Side chains at the interface of a nanobody and a bacterial carrier domain-containing protein

The target, a bacterial carrier domain-containing protein, is represented by this sequence: MDTQTILDQLSLIFQEILKRDNIALTSETTAQDVEGWNSLTNMLLISRIEKEFNVHFTFRDIVRFKNVGDICSAILTKTK

The starting binder is a 121-residue nanobody: QVQLVESGGGVVQPGRSLRLSCAASGFTPSIVSMGWYRQAPGKQRELVARINLRSGITNYADSVKGRFTISRDNSKNTMYLQMNSLKPEDTAVYYCAALEKLSPPLGEYHWGQGTQVTVSS

In silico complex, binder last:
Amino acid sequence: MDTQTILDQLSLIFQEILKRDNIALTSETTAQDVEGWNSLTNMLLISRIEKEFNVHFTFRDIVRFKNVGDICSAILTKTK
Amino acid sequence: QVQLVESGGGVVQPGRSLRLSCAASGFTPSIVSMGWYRQAPGKQRELVARINLRSGITNYADSVKGRFTISRDNSKNTMYLQMNSLKPEDTAVYYCAALEKLSPPLGEYHWGQGTQVTVSS
């Protein structure tokens, strides 16, 4: 699984959870770039990502995520 | 403005083939890839196949590799999905999509209206 495939899947999750069907994420995307991505929706997004990729993010993982690229890197590490 | 129109969906028996078409108009240089996505009832929309418009590199979901082929006719601005050896699990609404790279760090998907594919005996 490569980074672009993860980005495509994350984009679909964001579209569903945030109810905006046109969001396309990049590795540089941050919460400030996406309307509706806040502390409450972040926990919903993380939970859905964990289910989709069958991974677990620790609290330490979550607080370290600065952008979508960090989430992709964590997924790649945890799905090896 | 980007407009995408799918065609070619229908009801077929398992093991048969269908070819989906996506006629595109209103493209700008910022459109960087196109793809086919599908959504079965009660499931999340998923990537089926993607093609990069500049490089021609393709990607496929594992569930369709070897059975589906994405292709493009640049002269007609038309993208195709050849679906062979169809299975009941392929039943879904299929959407054509174009990915537009906007001002970083975000892009935008443009979606077609979808075409139903039903595989059943």

The target site combines a helical surface, including Gln4, Asp8, Ser11 and Leu12, with a loop running from Asp21 through Thr29 toward Asp33. The binder's framework and second complementarity-determining region (CDR2) meet the helical surface, while CDR3 lies along the loop. Numbering is sequential along each chain and follows no antibody scheme. All structures and binding outcomes here come from computation, not measurement.

Trial 1. Would Arg50His in CDR2 leave the nanobody binding any differently from the starting design?

Prediction: Yes, far more weakly. Arg50 forms a salt bridge with target Asp8 and rests against target Gln4, whereas the histidine variant has no reliable pose. Histidine is shorter and mostly uncharged, so it probably cannot maintain the bridge. The starting design stays.

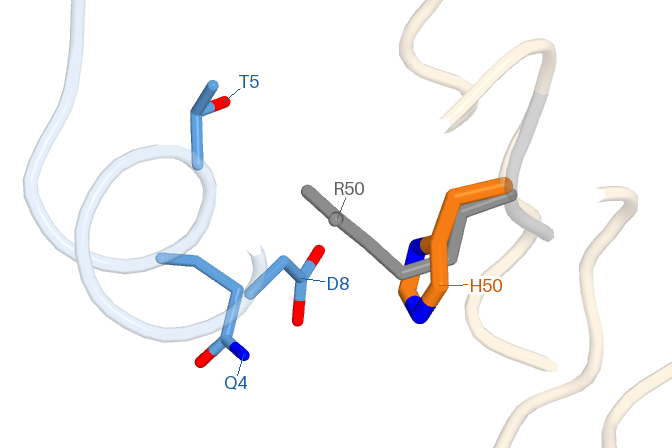
Arg50His overlaid on the earlier pose, with the old side chain gray, the new one orange, and target Gln4, Thr5 and Asp8 blue. Only one of the repeated predictions is pictured each time, with dashes for its possible hydrogen bonds; the text counts only contacts that most of the models share.

Trial 2. In brief, what is the expected effect of Leu106Phe in CDR3?

Prediction: It is expected to diminish binding greatly. Leu106 lies against target Leu25, and with phenylalanine the binder cannot be placed with confidence. A larger, rigid ring may fit poorly beside the target loop. Leucine is kept.

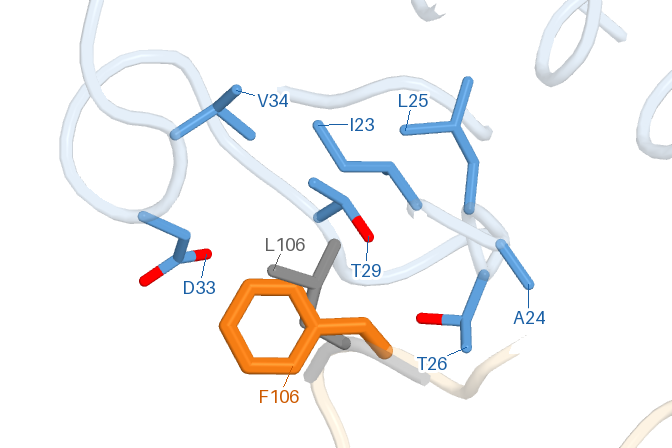
Leu106Phe with nearby target residues, including Ala24, Leu25 and Thr26.

Trial 3. Does Pro105Ser in CDR3 make the binder stick better?

Prediction: Yes, it improves binding. Pro105 touches target Glu28, Thr29 and Asp33, and its backbone hydrogen-bonds to Thr26 and Thr29. Serine keeps the Glu28 contact and Thr29 bond and adds a hydrogen bond to Asp33. A small polar donor plausibly suits this acidic patch, although the Thr26 bond goes and binder Arg45 and Leu106 lose their packing against target Leu12 and Leu25, respectively. Pro105Ser is carried forward.

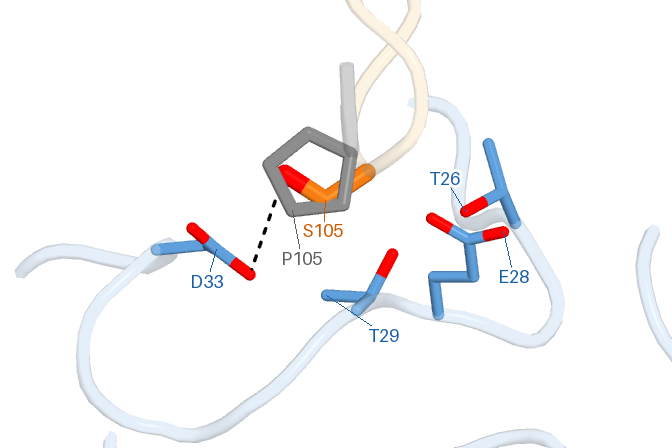
Pro105Ser with target Thr26, Glu28, Thr29 and Asp33.

Trial 4. After Tyr109His in CDR3, how well does the nanobody bind?

Prediction: Probably far less well than the best design so far. Tyr109 hydrogen-bonds to target Asp8, sits against Ser11, Ile23 and Ala24, and pairs backbones with Asn22. No dependable arrangement emerges for the variant, perhaps because the smaller, more polar ring fills the space between helix and loop poorly. The change is dropped.

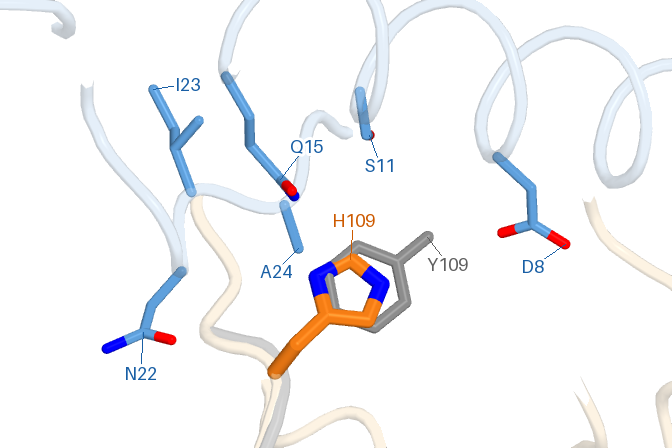
Tyr109His overlaid on the earlier pose, near target Asp8, Ser11, Asn22 and Ala24.

Trial 5. What verdict would you give Gly107Val in CDR3?

Prediction: Strongly unfavourable; binding goes far down. Gly107 makes a backbone-to-backbone hydrogen bond with target Ala24, and with valine the binder's position becomes uncertain. Glycine permits close approach and unusual backbone angles, either of which this pairing may need. Glycine stays.

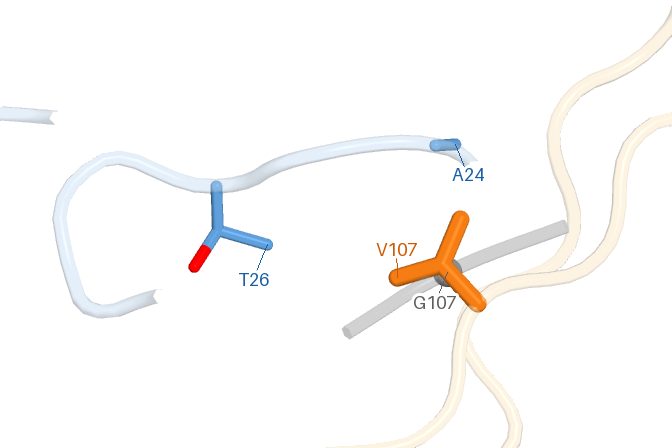
Gly107Val overlaid on the earlier pose, with target Ala24 and Thr26.

Trial 6. For Asn59Lys in CDR2, in which direction, if any, does binding move?

Prediction: There is no appreciable shift. Asn59 only grazes target Asp2 and Thr5. Lysine forms a salt bridge with Asp2, while binder Arg50 loses its packing against target Asp8. Gain and loss may cancel, or a bridge at the rim may simply be worth little. Asparagine is retained.

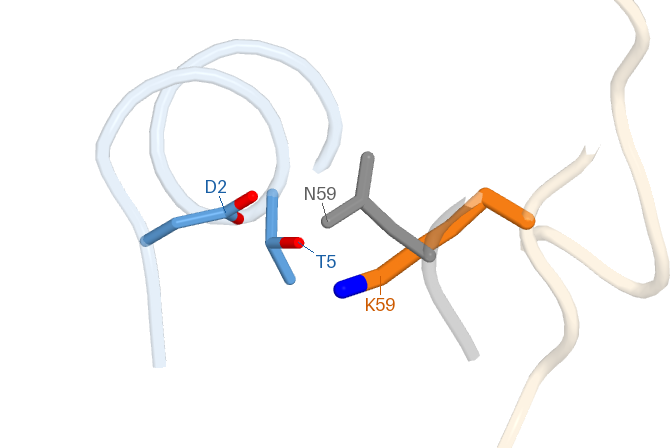
Asn59Lys with target Asp2 and Thr5.

Trial 7. Would Gly107Tyr leave the nanobody binding any differently from the best design so far?

Prediction: Yes, far more weakly. Glycine pairs with the backbone of target Ala24, but the tyrosine variant yields no trustworthy complex. Both a branched and an aromatic residue fare badly here, suggesting that this stretch of CDR3 has little tolerance for a side chain. The change is set aside.

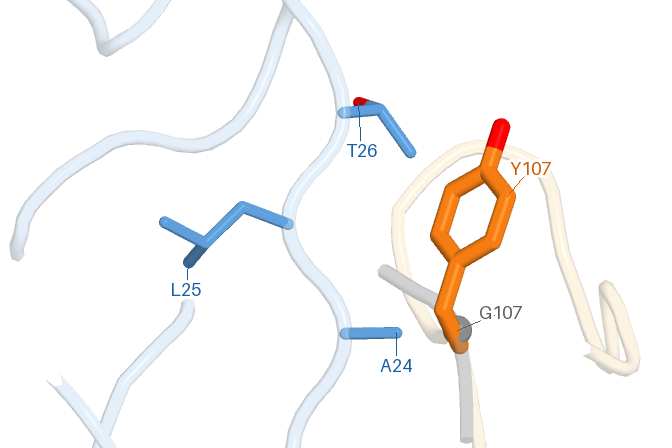
Gly107Tyr overlaid on the earlier pose, with target Ala24, Leu25 and Thr26.

Trial 8. What effect is Leu99Ser in CDR3 expected to have?

Prediction: It is expected to diminish binding greatly. Leu99 merely brushes target Gln4 and Ala24, yet the serine variant has no reliable pose. Such light contacts do not explain the loss. Hydrophobic bulk here may instead support the shape of CDR3. The change is not kept.

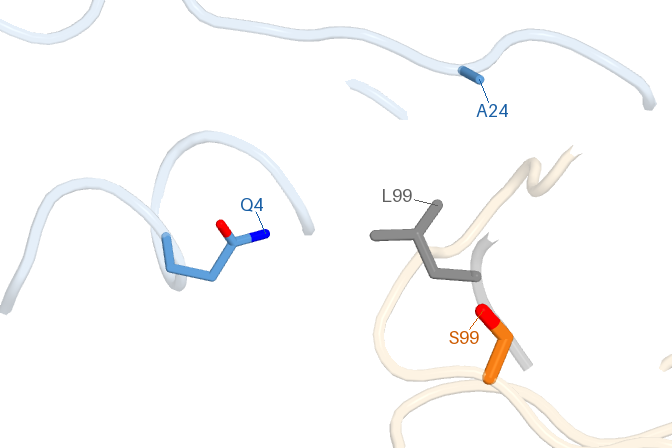
Leu99Ser with target Gln4 and Ala24.

Trial 9. Does Tyr109Phe in CDR3 help the binder stick to the target?

Prediction: Yes, it improves binding. Removing the hydroxyl costs the hydrogen bond to target Asp8, and packing shifts from target Ser11, Ile23 and Ala24 to Asn22 and Ala24. The backbone bond to Asn22 survives. Taken with the histidine result, this suggests that a hydrophobic ring matters more here than a polar group. Tyr109Phe is carried forward with Pro105Ser.

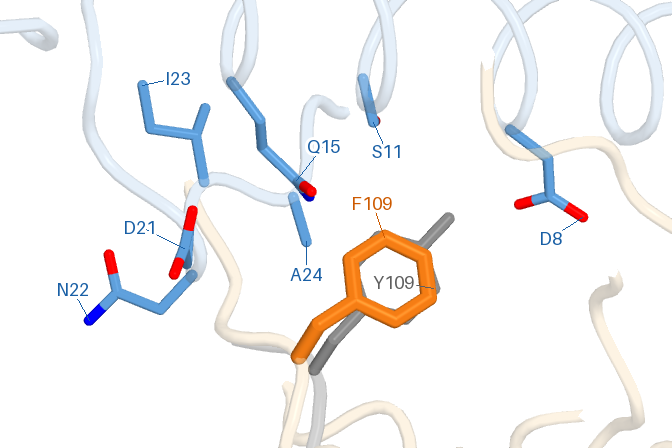
Tyr109Phe among target residues including Asp8, Ser11, Asn22, Ile23 and Ala24.

Trial 10. After Ser105Asp in CDR3, how well does the nanobody bind?

Prediction: Probably less well than before. Aspartate makes backbone hydrogen bonds to target Thr26 and Thr29, but gives up serine's bond to target Asp33 and brings a negative charge close to both Glu28 and Asp33. Repulsion is the likely cost, consistent with this patch preferring a neutral donor. Serine stays.

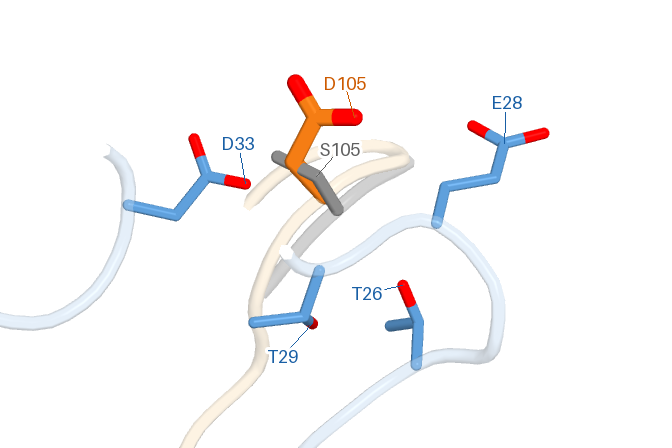
Ser105Asp with target Thr26, Glu28, Thr29 and Asp33.

Trial 11. What verdict would you give Leu99Ile in CDR3?

Prediction: Strongly favourable; binding goes far up. Either residue makes only glancing contact with target Ala24. The gains appear elsewhere, as binder Tyr37 forms a hydrogen bond to target Asp8 and binder Phe109 settles against target Ser11. Isoleucine keeps the hydrophobic bulk that serine lacks, and its branching nearer the backbone may seat these residues better. Leu99Ile joins the two changes already kept.

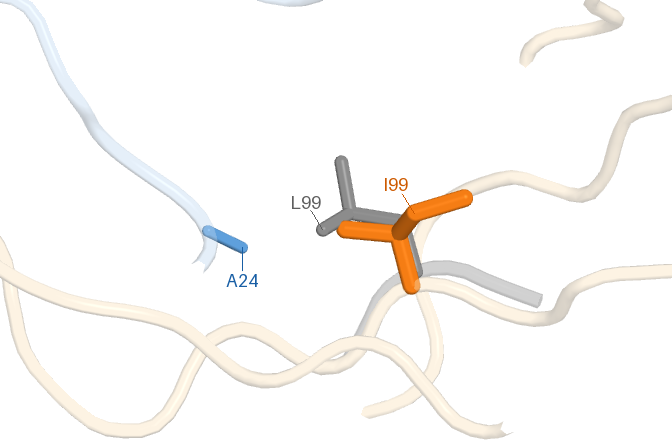
Leu99Ile with target Ala24.

Trial 12. For Glu108Arg in CDR3, what is the direction of any shift in binding?

Prediction: Binding stays about level. Glutamate and arginine both lie against target Asn22. Since reversing the charge makes so little difference, the contact probably depends on the methylene groups they share. Glutamate is retained.

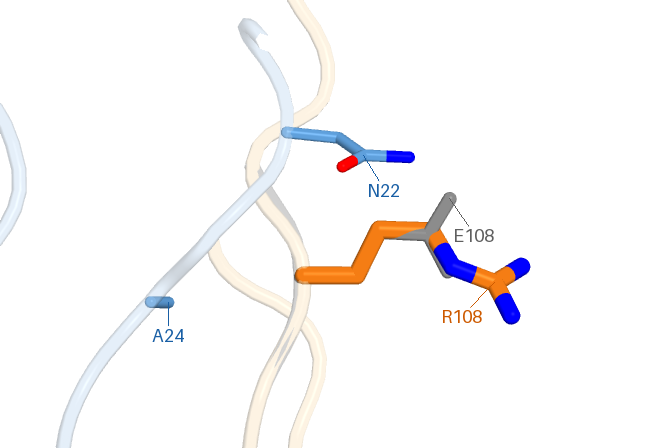
Glu108Arg with target Asn22 and Ala24.

Trial 13. Would Glu108Asn leave binding any different from that of the best design so far?

Prediction: Yes, weaker. Asparagine keeps the packing against target Asn22 and even adds a hydrogen bond to it, so the contacts do not account for the decline. The greater length of glutamate and arginine might suit this CDR3 position better. Glutamate stays.

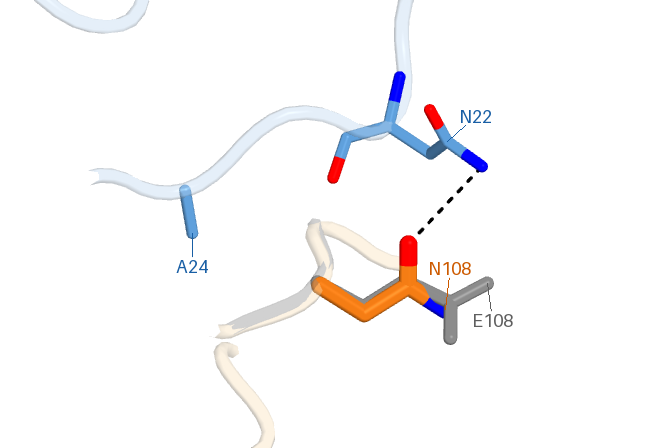
Glu108Asn with target Asn22 and Ala24.

Trial 14. In short, what is the expected effect of Pro104Asn in CDR3?

Prediction: It is expected to have essentially no effect. Both residues hydrogen-bond to target Thr26 through their backbone, which may be why exchanging a rigid ring for a polar amide matters little. Proline is kept.

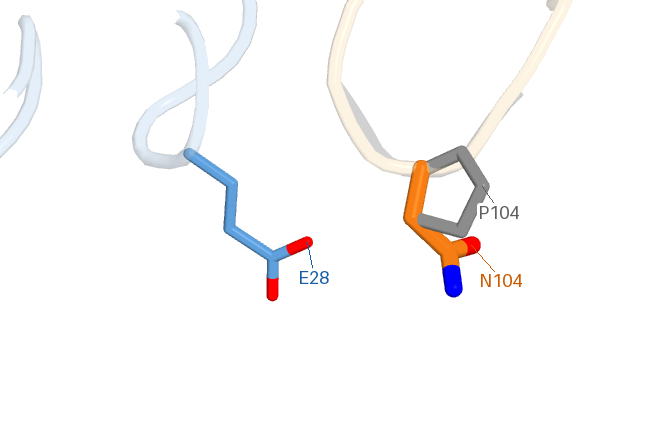
Pro104Asn with target Glu28.

Trial 15. Does Arg50Lys in CDR2 make the binder stick better?

Prediction: No, binding stays roughly where it is. Lysine keeps the salt bridge to target Asp8 but lacks arginine's packing against target Gln4 and Asp8 and its hydrogen bond to the Gln4 backbone. Binder Asn59 also loses a hydrogen bond that it has by now formed with target Asp2. Set beside the histidine result, this points to a positive charge reaching Asp8 as the main requirement. Arginine remains.

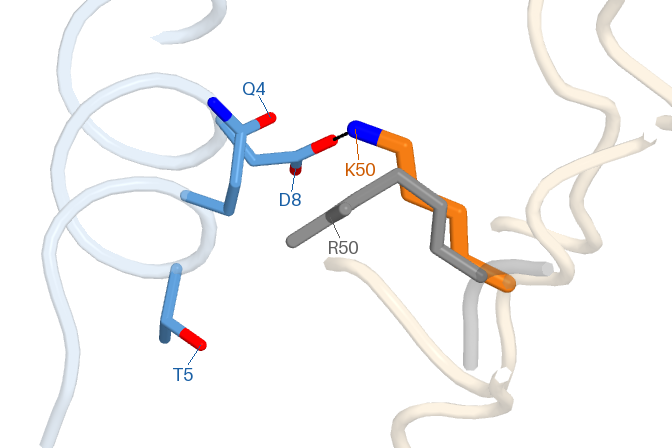
Arg50Lys with target Gln4, Thr5 and Asp8.

Trial 16. After Asn59Thr in CDR2, how well does the nanobody bind?

Prediction: Probably about as well as before. Threonine gives up the hydrogen bond to target Asp2 and only skims target Thr5. As with lysine here, contact with Asp2 seems to count for little. Asparagine stays.

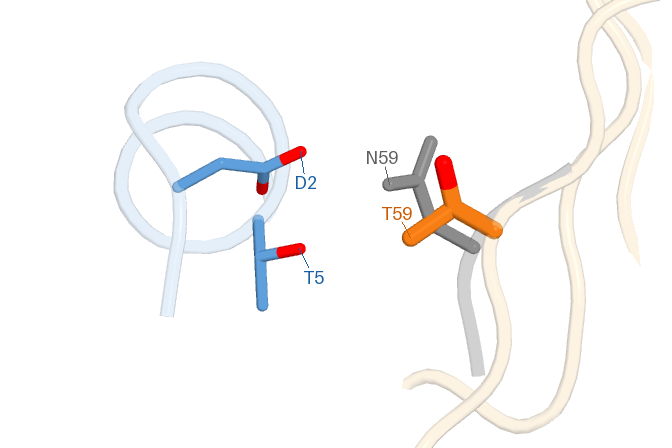
Asn59Thr with target Asp2 and Thr5.

The best design overall is Leu99Ile/Pro105Ser/Tyr109Phe, from trial 11. It has a confidently modelled interface and is predicted to bind far better than the starting design.

Its sequence is: QVQLVESGGGVVQPGRSLRLSCAASGFTPSIVSMGWYRQAPGKQRELVARINLRSGITNYADSVKGRFTISRDNSKNTMYLQMNSLKPEDTAVYYCAAIEKLSPSLGEFHWGQGTQVTVSS

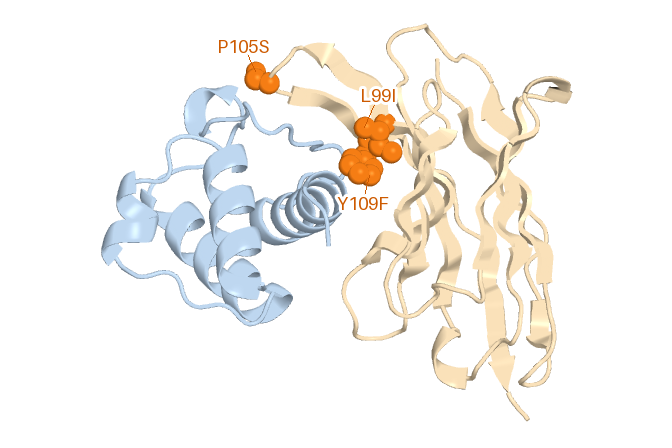
The whole final complex, with the target pale blue, the binder pale orange, and the Leu99Ile/Pro105Ser/Tyr109Phe side chains as orange spheres.

The predictions favour a binder whose CDR3 pairs backbones with the target loop, Gly107 with target Ala24 and Phe109 with target Asn22. They prefer glycine at binder position 107, a hydrophobic ring at 109, a small neutral donor at 105 facing target Asp33, and isoleucine at 99, probably as internal support. On the helical side, they favour arginine or lysine at 50 to meet target Asp8. The binder's framework completes the modelled interface, though it is never varied: Tyr37 meets target Asp8 and Leu12, Gln44 meets Glu16, and Trp111 meets Leu12 and Asp21.

Binder positions 59 and 104 tolerate the changes tried, and 108 accepts a long side chain of either charge. The predictions argue against histidine at 50 or 109, serine at 99, phenylalanine at 106, added bulk at 107, asparagine at 108, and a negative charge at 105 beside the target's acidic patch.